The nanobody in this run covered a largely helical surface of the designed protein DA05R1, where aromatic and aliphatic side chains lie among glutamates, lysines and arginines. Nothing was measured in a lab: every structure was predicted, and every outcome is a model's judgment of the interface.

Target sequence: ADENIAKFEKAYKKAEELNQGELMGRALYNIGLEKNKMGKAREAAEYFFRAAIVFYKEHDTDGLRRAAKSLKEAITAIPEEEGRKEAKEMAKKAEEWLQAEQNN

Starting nanobody: QVQLQESGGGLVQPGGSLRLSCAASGRSISNEPVSWFRQAPGKEREFVATAFPGSSSGFYADSVQGRFTVSRDNAKNTVYLQMNSLKPEDTAVYYCAINGYDSGGNFRVYWGQGTQVTVSS

Residues are numbered sequentially along each chain, not by an antibody scheme. Every substitution was made in the binder, on the running best at the time.

## Design 1: position 52

Phe52His, in CDR2, ranked far worse than the start. The phenylalanine had rested against the target's Phe49, Glu89, Met90 and Lys93, and with histidine the model could not place the binder reliably. A smaller, more polar ring probably suits this mostly greasy patch poorly.

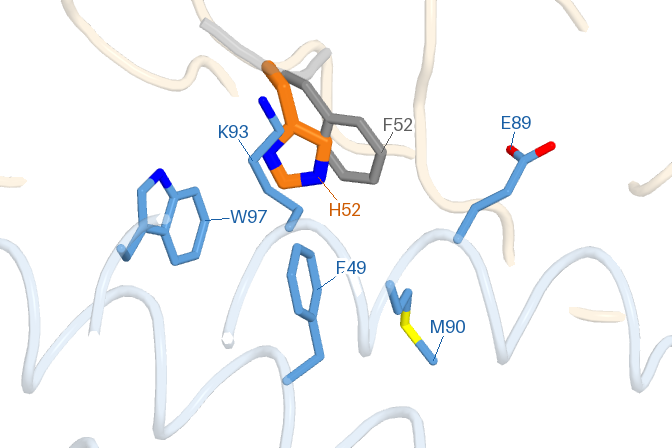
Phe52His overlaid on the earlier pose near target Phe49, Met90 and Lys93, with the old side chain gray, the new one orange and target residues blue. Each close-up shows one of several predicted models, with close polar atoms joined by dashes; only those that persist from model to model count as bonds in the text.

## Design 2: positions 30 and 99

Ser30Glu/Asn99Phe left the ranking about level and was not kept. Position 30, in CDR1, had no steady contact before or after. In CDR3, Asn99 had touched only the target's Lys57, while phenylalanine also reached Met24, Ile53 and Val54. Losses elsewhere, including binder Asp62's salt bridge to target Arg42, may have offset that gain.

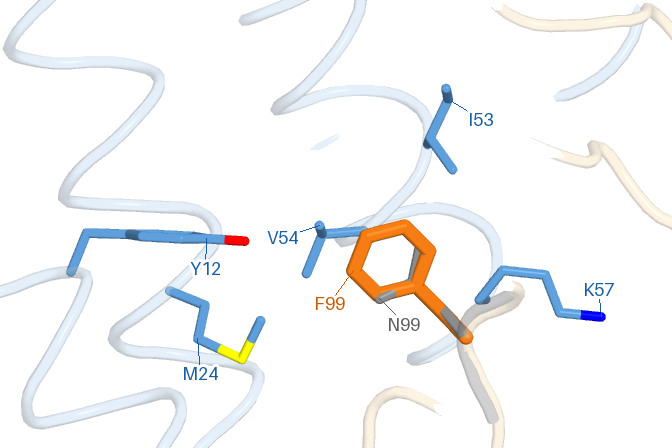
Asn99Phe beside target Met24, Ile53, Val54 and Lys57.

## Design 3: position 33

With Pro33Leu, in CDR1, the nanobody became far less likely to bind, by the model. Proline had sat against the target's Ile53 and Trp97, and the variant had no dependable pose. Leucine is also hydrophobic, so proline's compact shape or backbone rigidity may be what mattered.

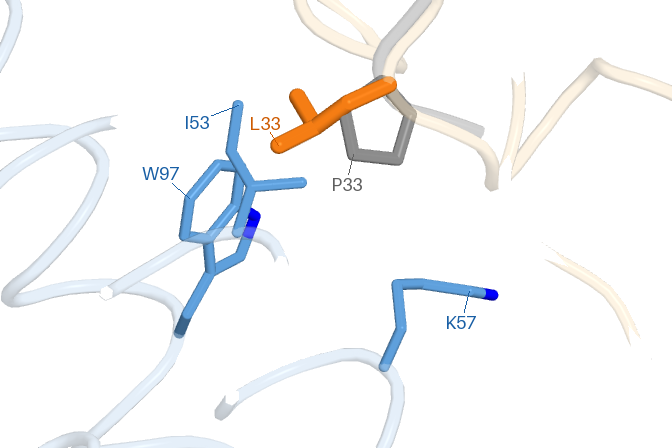
Pro33Leu overlaid on the earlier pose, near target Ile53 and Trp97.

## Design 4: positions 50 and 58

The CDR2 pair Thr50Asp/Gly58Arg ranked far worse, leaving the binder's placement uncertain. Thr50 had leaned on the target's Phe49, and Gly58 had grazed its Glu89. A charge against an aromatic ring could be costly, as could a long side chain replacing glycine, but the effects cannot be separated.

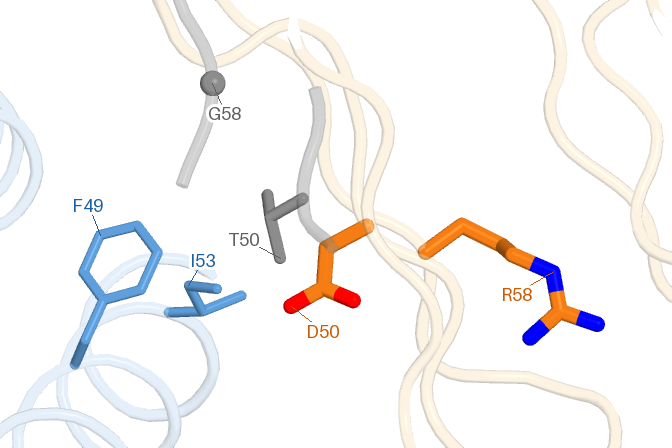
Thr50Asp/Gly58Arg with target Phe49 and Ile53.

## Design 5: positions 52 and 99

Phe52Tyr/Asn99Glu also ranked far worse, and no convincing complex emerged. It added a hydroxyl beside the target's Phe49 and Met90, and an acid near its Lys57. Although glutamate might pair with that lysine, either change could have brought unwelcome polarity to hydrophobic surroundings.

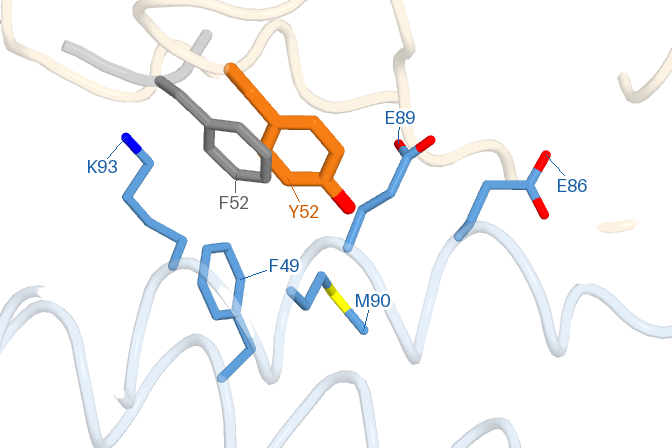
Phe52Tyr near target Phe49, Glu89, Met90 and Lys93.

## Design 6: positions 52, 99 and 100

Phe52Met/Asn99Tyr/Gly100Ala ranked better and became the running best. Flexible Met52 kept contact with the target's Phe49, Met90 and Lys93, though not Glu89. Tyr99 spread across target Met24, Ile53, Val54 and Lys57, while its neighbour Ala100 made no steady contact. Binder Ser57 and the Pro53 backbone gained hydrogen bonds to target Glu89 and Lys93, respectively. No single substitution can take the credit.

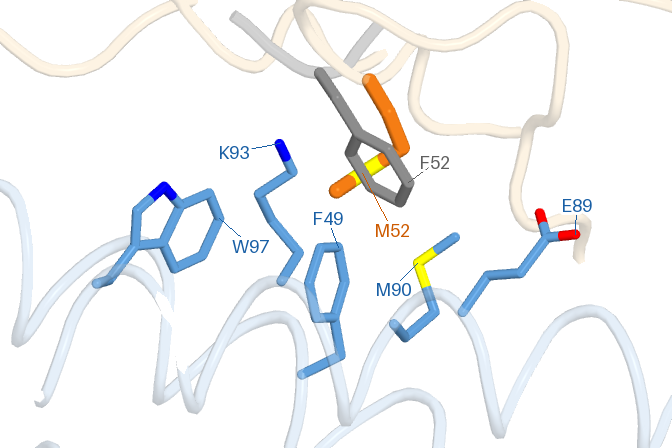
Phe52Met among target Phe49, Met90 and Lys93.

## Design 7: positions 108 and 109

Predicted binding fell sharply with Arg108Asn/Val109Arg, in CDR3. Arg108 had touched the target's Asn19, and Val109 its Glu16 and Met24. The model found no reliable arrangement afterwards, perhaps because arginine was too bulky at 109 or was missed at 108.

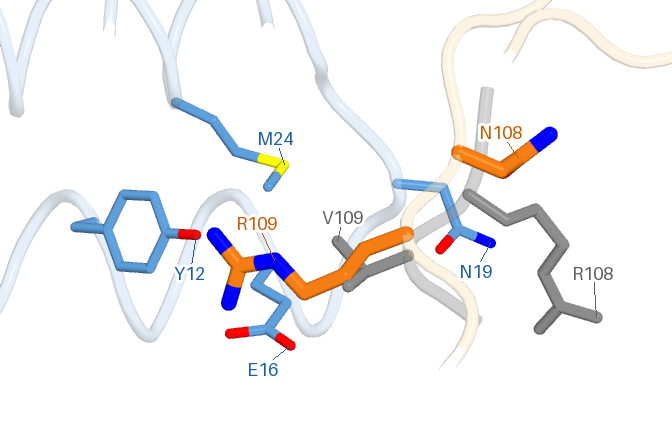
Arg108Asn/Val109Arg overlaid on the earlier pose, near target Glu16, Asn19 and Met24.

## Design 8: position 59

Phe59Met, in CDR2, made little difference to the ranking and was not adopted. The ring had covered the target's Arg42, Ala45, Glu46 and Met90, whereas methionine met Phe49 and Met90. Another sizeable hydrophobic side chain could apparently do the job here.

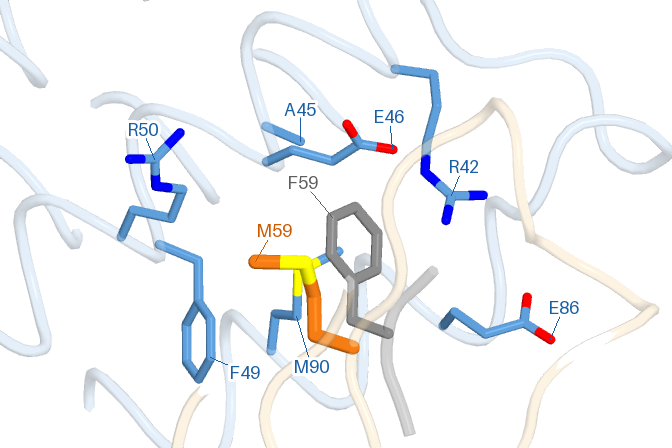
Phe59Met near target Arg42, Glu46, Phe49 and Met90.

## Design 9: positions 52 and 101

Met52Phe/Tyr101Leu ranked far worse, with no trustworthy pose. In CDR3, Tyr101 had hydrogen-bonded to the side chain and backbone of the target's Glu58, something a leucine side chain cannot do. Since Phe52 was tolerated at the start, suspicion falls on Leu101, though it was not tested alone.

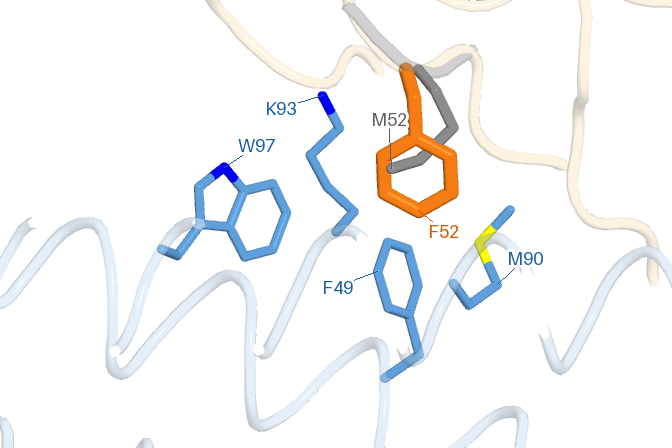
Met52Phe overlaid on the earlier pose, beside target Phe49, Met90 and Lys93.

## Design 10: positions 33 and 99

The model rated Pro33Thr/Tyr99Arg far less likely to bind and could not settle its position. Both original rings had touched the target's Ile53. Threonine gave up proline's rigidity, and arginine brought positive charge toward target Lys57, so either might be responsible.

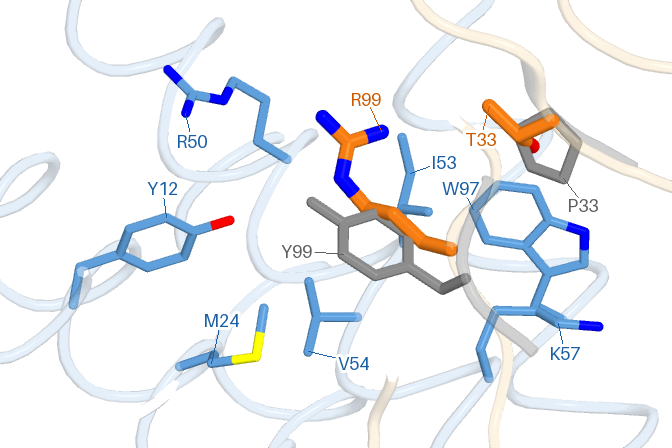
Pro33Thr/Tyr99Arg overlaid on the earlier pose, near target Ile53, Lys57 and Trp97.

## Design 11: position 107

Phe107Ala, in CDR3, ranked better and was carried forward. The phenylalanine had lain against the target's Gly21, Val54, Lys57 and Glu58, while alanine only brushed Asn19, Lys57 and Glu58. Despite this and some losses elsewhere, two binder tyrosines gained hydrogen bonds: Tyr99 to target Glu58, and Tyr101 to the backbone of target Lys57. Removing the ring plausibly gave them room to settle.

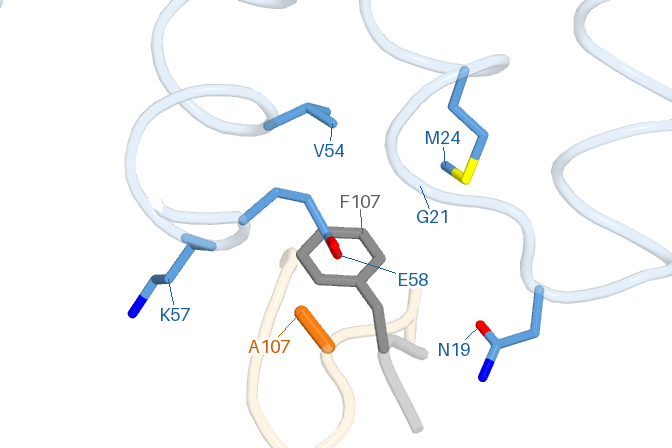
Phe107Ala near target Gly21, Val54, Lys57 and Glu58.

## Design 12: positions 33, 52 and 99

Pro33Trp/Met52Gly/Tyr99Pro ranked far worse, and the predicted complex became unreliable. It put a large ring where proline had met the target's Phe49, Ile53 and Trp97, removed the side chain facing Met90, and gave up the hydrogen bond to Glu58. Any of these could have been enough.

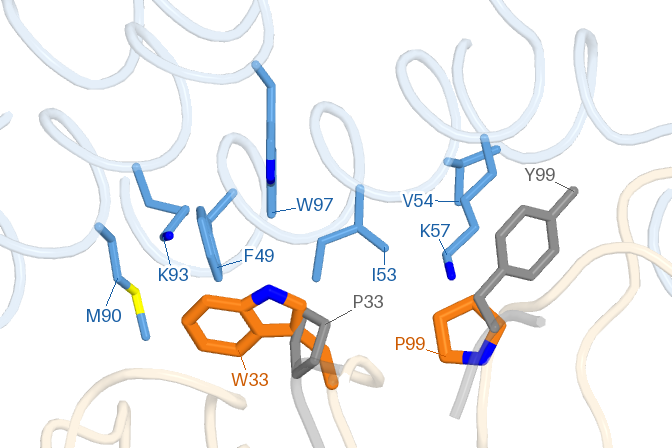
Pro33Trp and Tyr99Pro with target Ile53, Val54, Lys57 and Trp97.

## Design 13: positions 104 and 109

Gly104Ser/Val109Ser, both in CDR3, improved the ranking and became the running best. Position 104 had no steady contact either way. Ser109 kept valine's contact with the target's Glu16 and added a hydrogen bond, while binder Arg45 regained a salt bridge to the same glutamate. A small hydroxyl suits an acidic neighbour, although Ser104 may also have helped through the loop's shape.

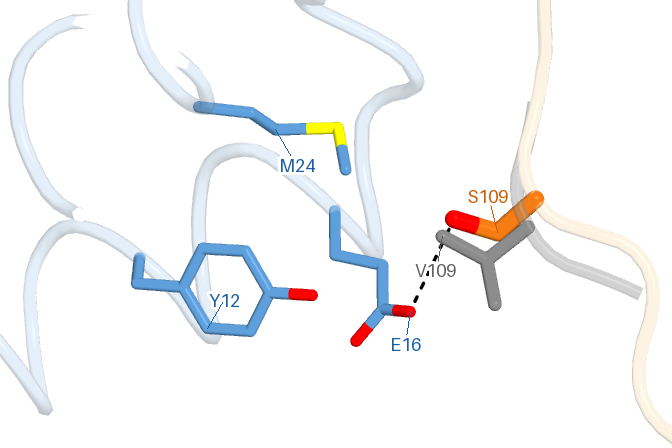
Val109Ser beside target Tyr12, Glu16 and Met24.

## Design 14: positions 59, 99 and 108

After Phe59Tyr/Tyr99Thr/Arg108Asn, the design ranked far worse, and the binder adopted a different pose. Residue 59 left the patch around the target's Arg42 and Met90 to hydrogen-bond with the backbone of Asn19 and Gly21. Thr99 met target Gln20 and Leu23, and Asn108 only skimmed Lys10. These new contacts evidently did not make up for the original interface.

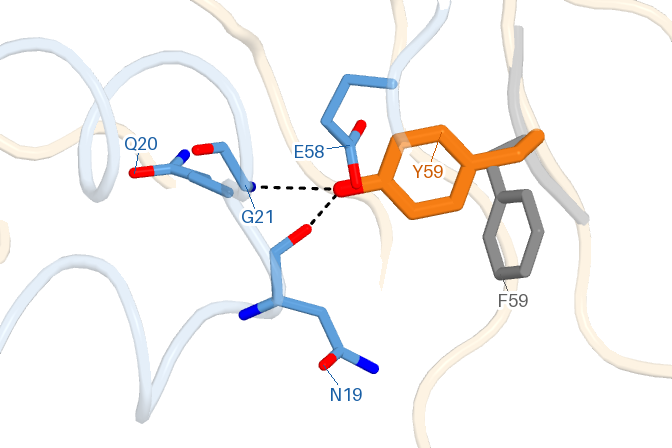
Phe59Tyr near target Asn19, Gln20 and Gly21, with the old binder overlaid on the new pose.

## Design 15: position 99

Tyr99Phe alone made the design far less likely to bind, by the model, which no longer placed it with confidence. Only a hydroxyl was removed, pointing to the hydrogen bond with the target's Glu58. Phenylalanine had been tolerated in design 2, so the need seems to depend on context, perhaps arising once binder Phe107 was gone.

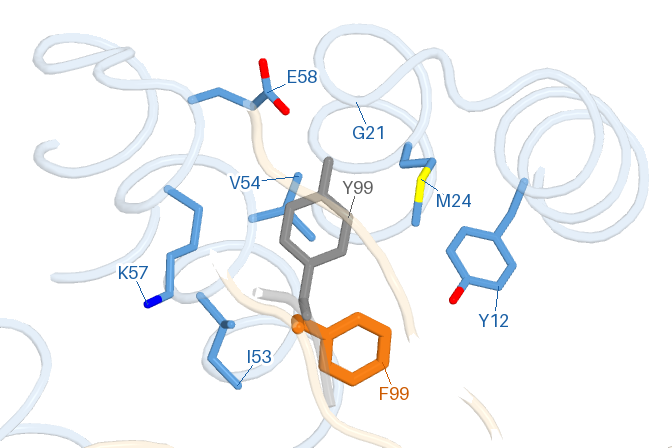
Tyr99Phe overlaid on the earlier pose, near target Met24, Val54, Lys57 and Glu58.

## Design 16: positions 53, 99 and 108

Pro53Gln/Tyr99Arg/Arg108Gln ranked far worse and gave no credible pose. In CDR2, Pro53 had touched the target's Lys93, while Arg108 had touched its Asn19. Losing Tyr99's ring and hydroxyl could explain the drop, but the other substitutions may have contributed.

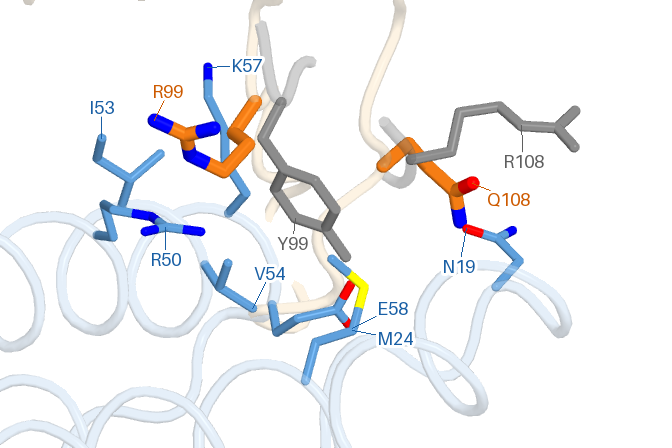
Tyr99Arg and Arg108Gln overlaid on the earlier pose, near target Asn19, Val54 and Glu58.

## Design 17: positions 59, 101 and 108

Phe59Val/Tyr101Asn/Arg108Lys fell far below the running best. Valine reached only the target's Phe49 and Met90, and binder Asp62 lost its salt bridge to target Arg42. Asn101 lost tyrosine's hydrogen bonds to target His59 and the Lys57 backbone, and Lys108 hardly reached Asn19. Shorter side chains seem to have thinned the interface in several places at once.

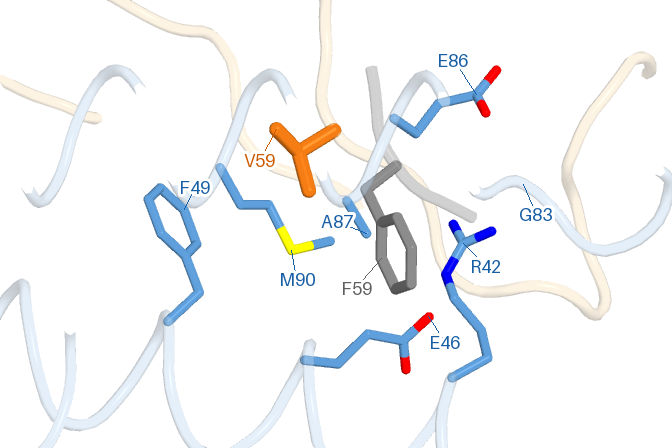
Phe59Val among target Arg42, Glu46, Phe49 and Met90.

## What the target wants

The overall best was design 13, carrying Phe52Met/Asn99Tyr/Gly100Ala/Gly104Ser/Phe107Ala/Val109Ser. It ranked far better than the start, with a confidently predicted interface.

Final nanobody: QVQLQESGGGLVQPGGSLRLSCAASGRSISNEPVSWFRQAPGKEREFVATAMPGSSSGFYADSVQGRFTVSRDNAKNTVYLQMNSLKPEDTAVYYCAIYAYDSSGNARSYWGQGTQVTVSS

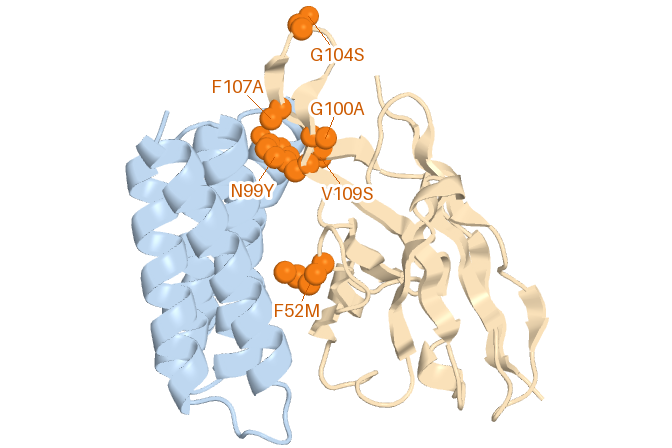
The final complex, with the target pale blue, the binder pale orange and side chains that differ from the start as orange spheres.

The predictions favor hydrophobic cover for the target's Phe49, Ile53, Met90 and Trp97: proline at binder position 33, methionine or possibly phenylalanine at 52, and phenylalanine or methionine at 59. Around target Val54, Lys57 and Glu58, they favor tyrosine at 99, offering both a ring and a hydroxyl, with a small residue at 107. Less directly, they support keeping Tyr101 and Arg108, and using serine at 109 beside target Glu16. Binder Glu32, Glu44, Arg45 and Asp62 complete the modelled interface with salt bridges to target Lys57, Lys13, Glu16 and Arg42, respectively.

The clearest changes to avoid, by the model, are histidine at 52, leucine at 33, and removing the Tyr99 hydroxyl once position 107 is small. New charges at 50, 58, 99 or 109 also accompanied large drops, though always alongside other substitutions.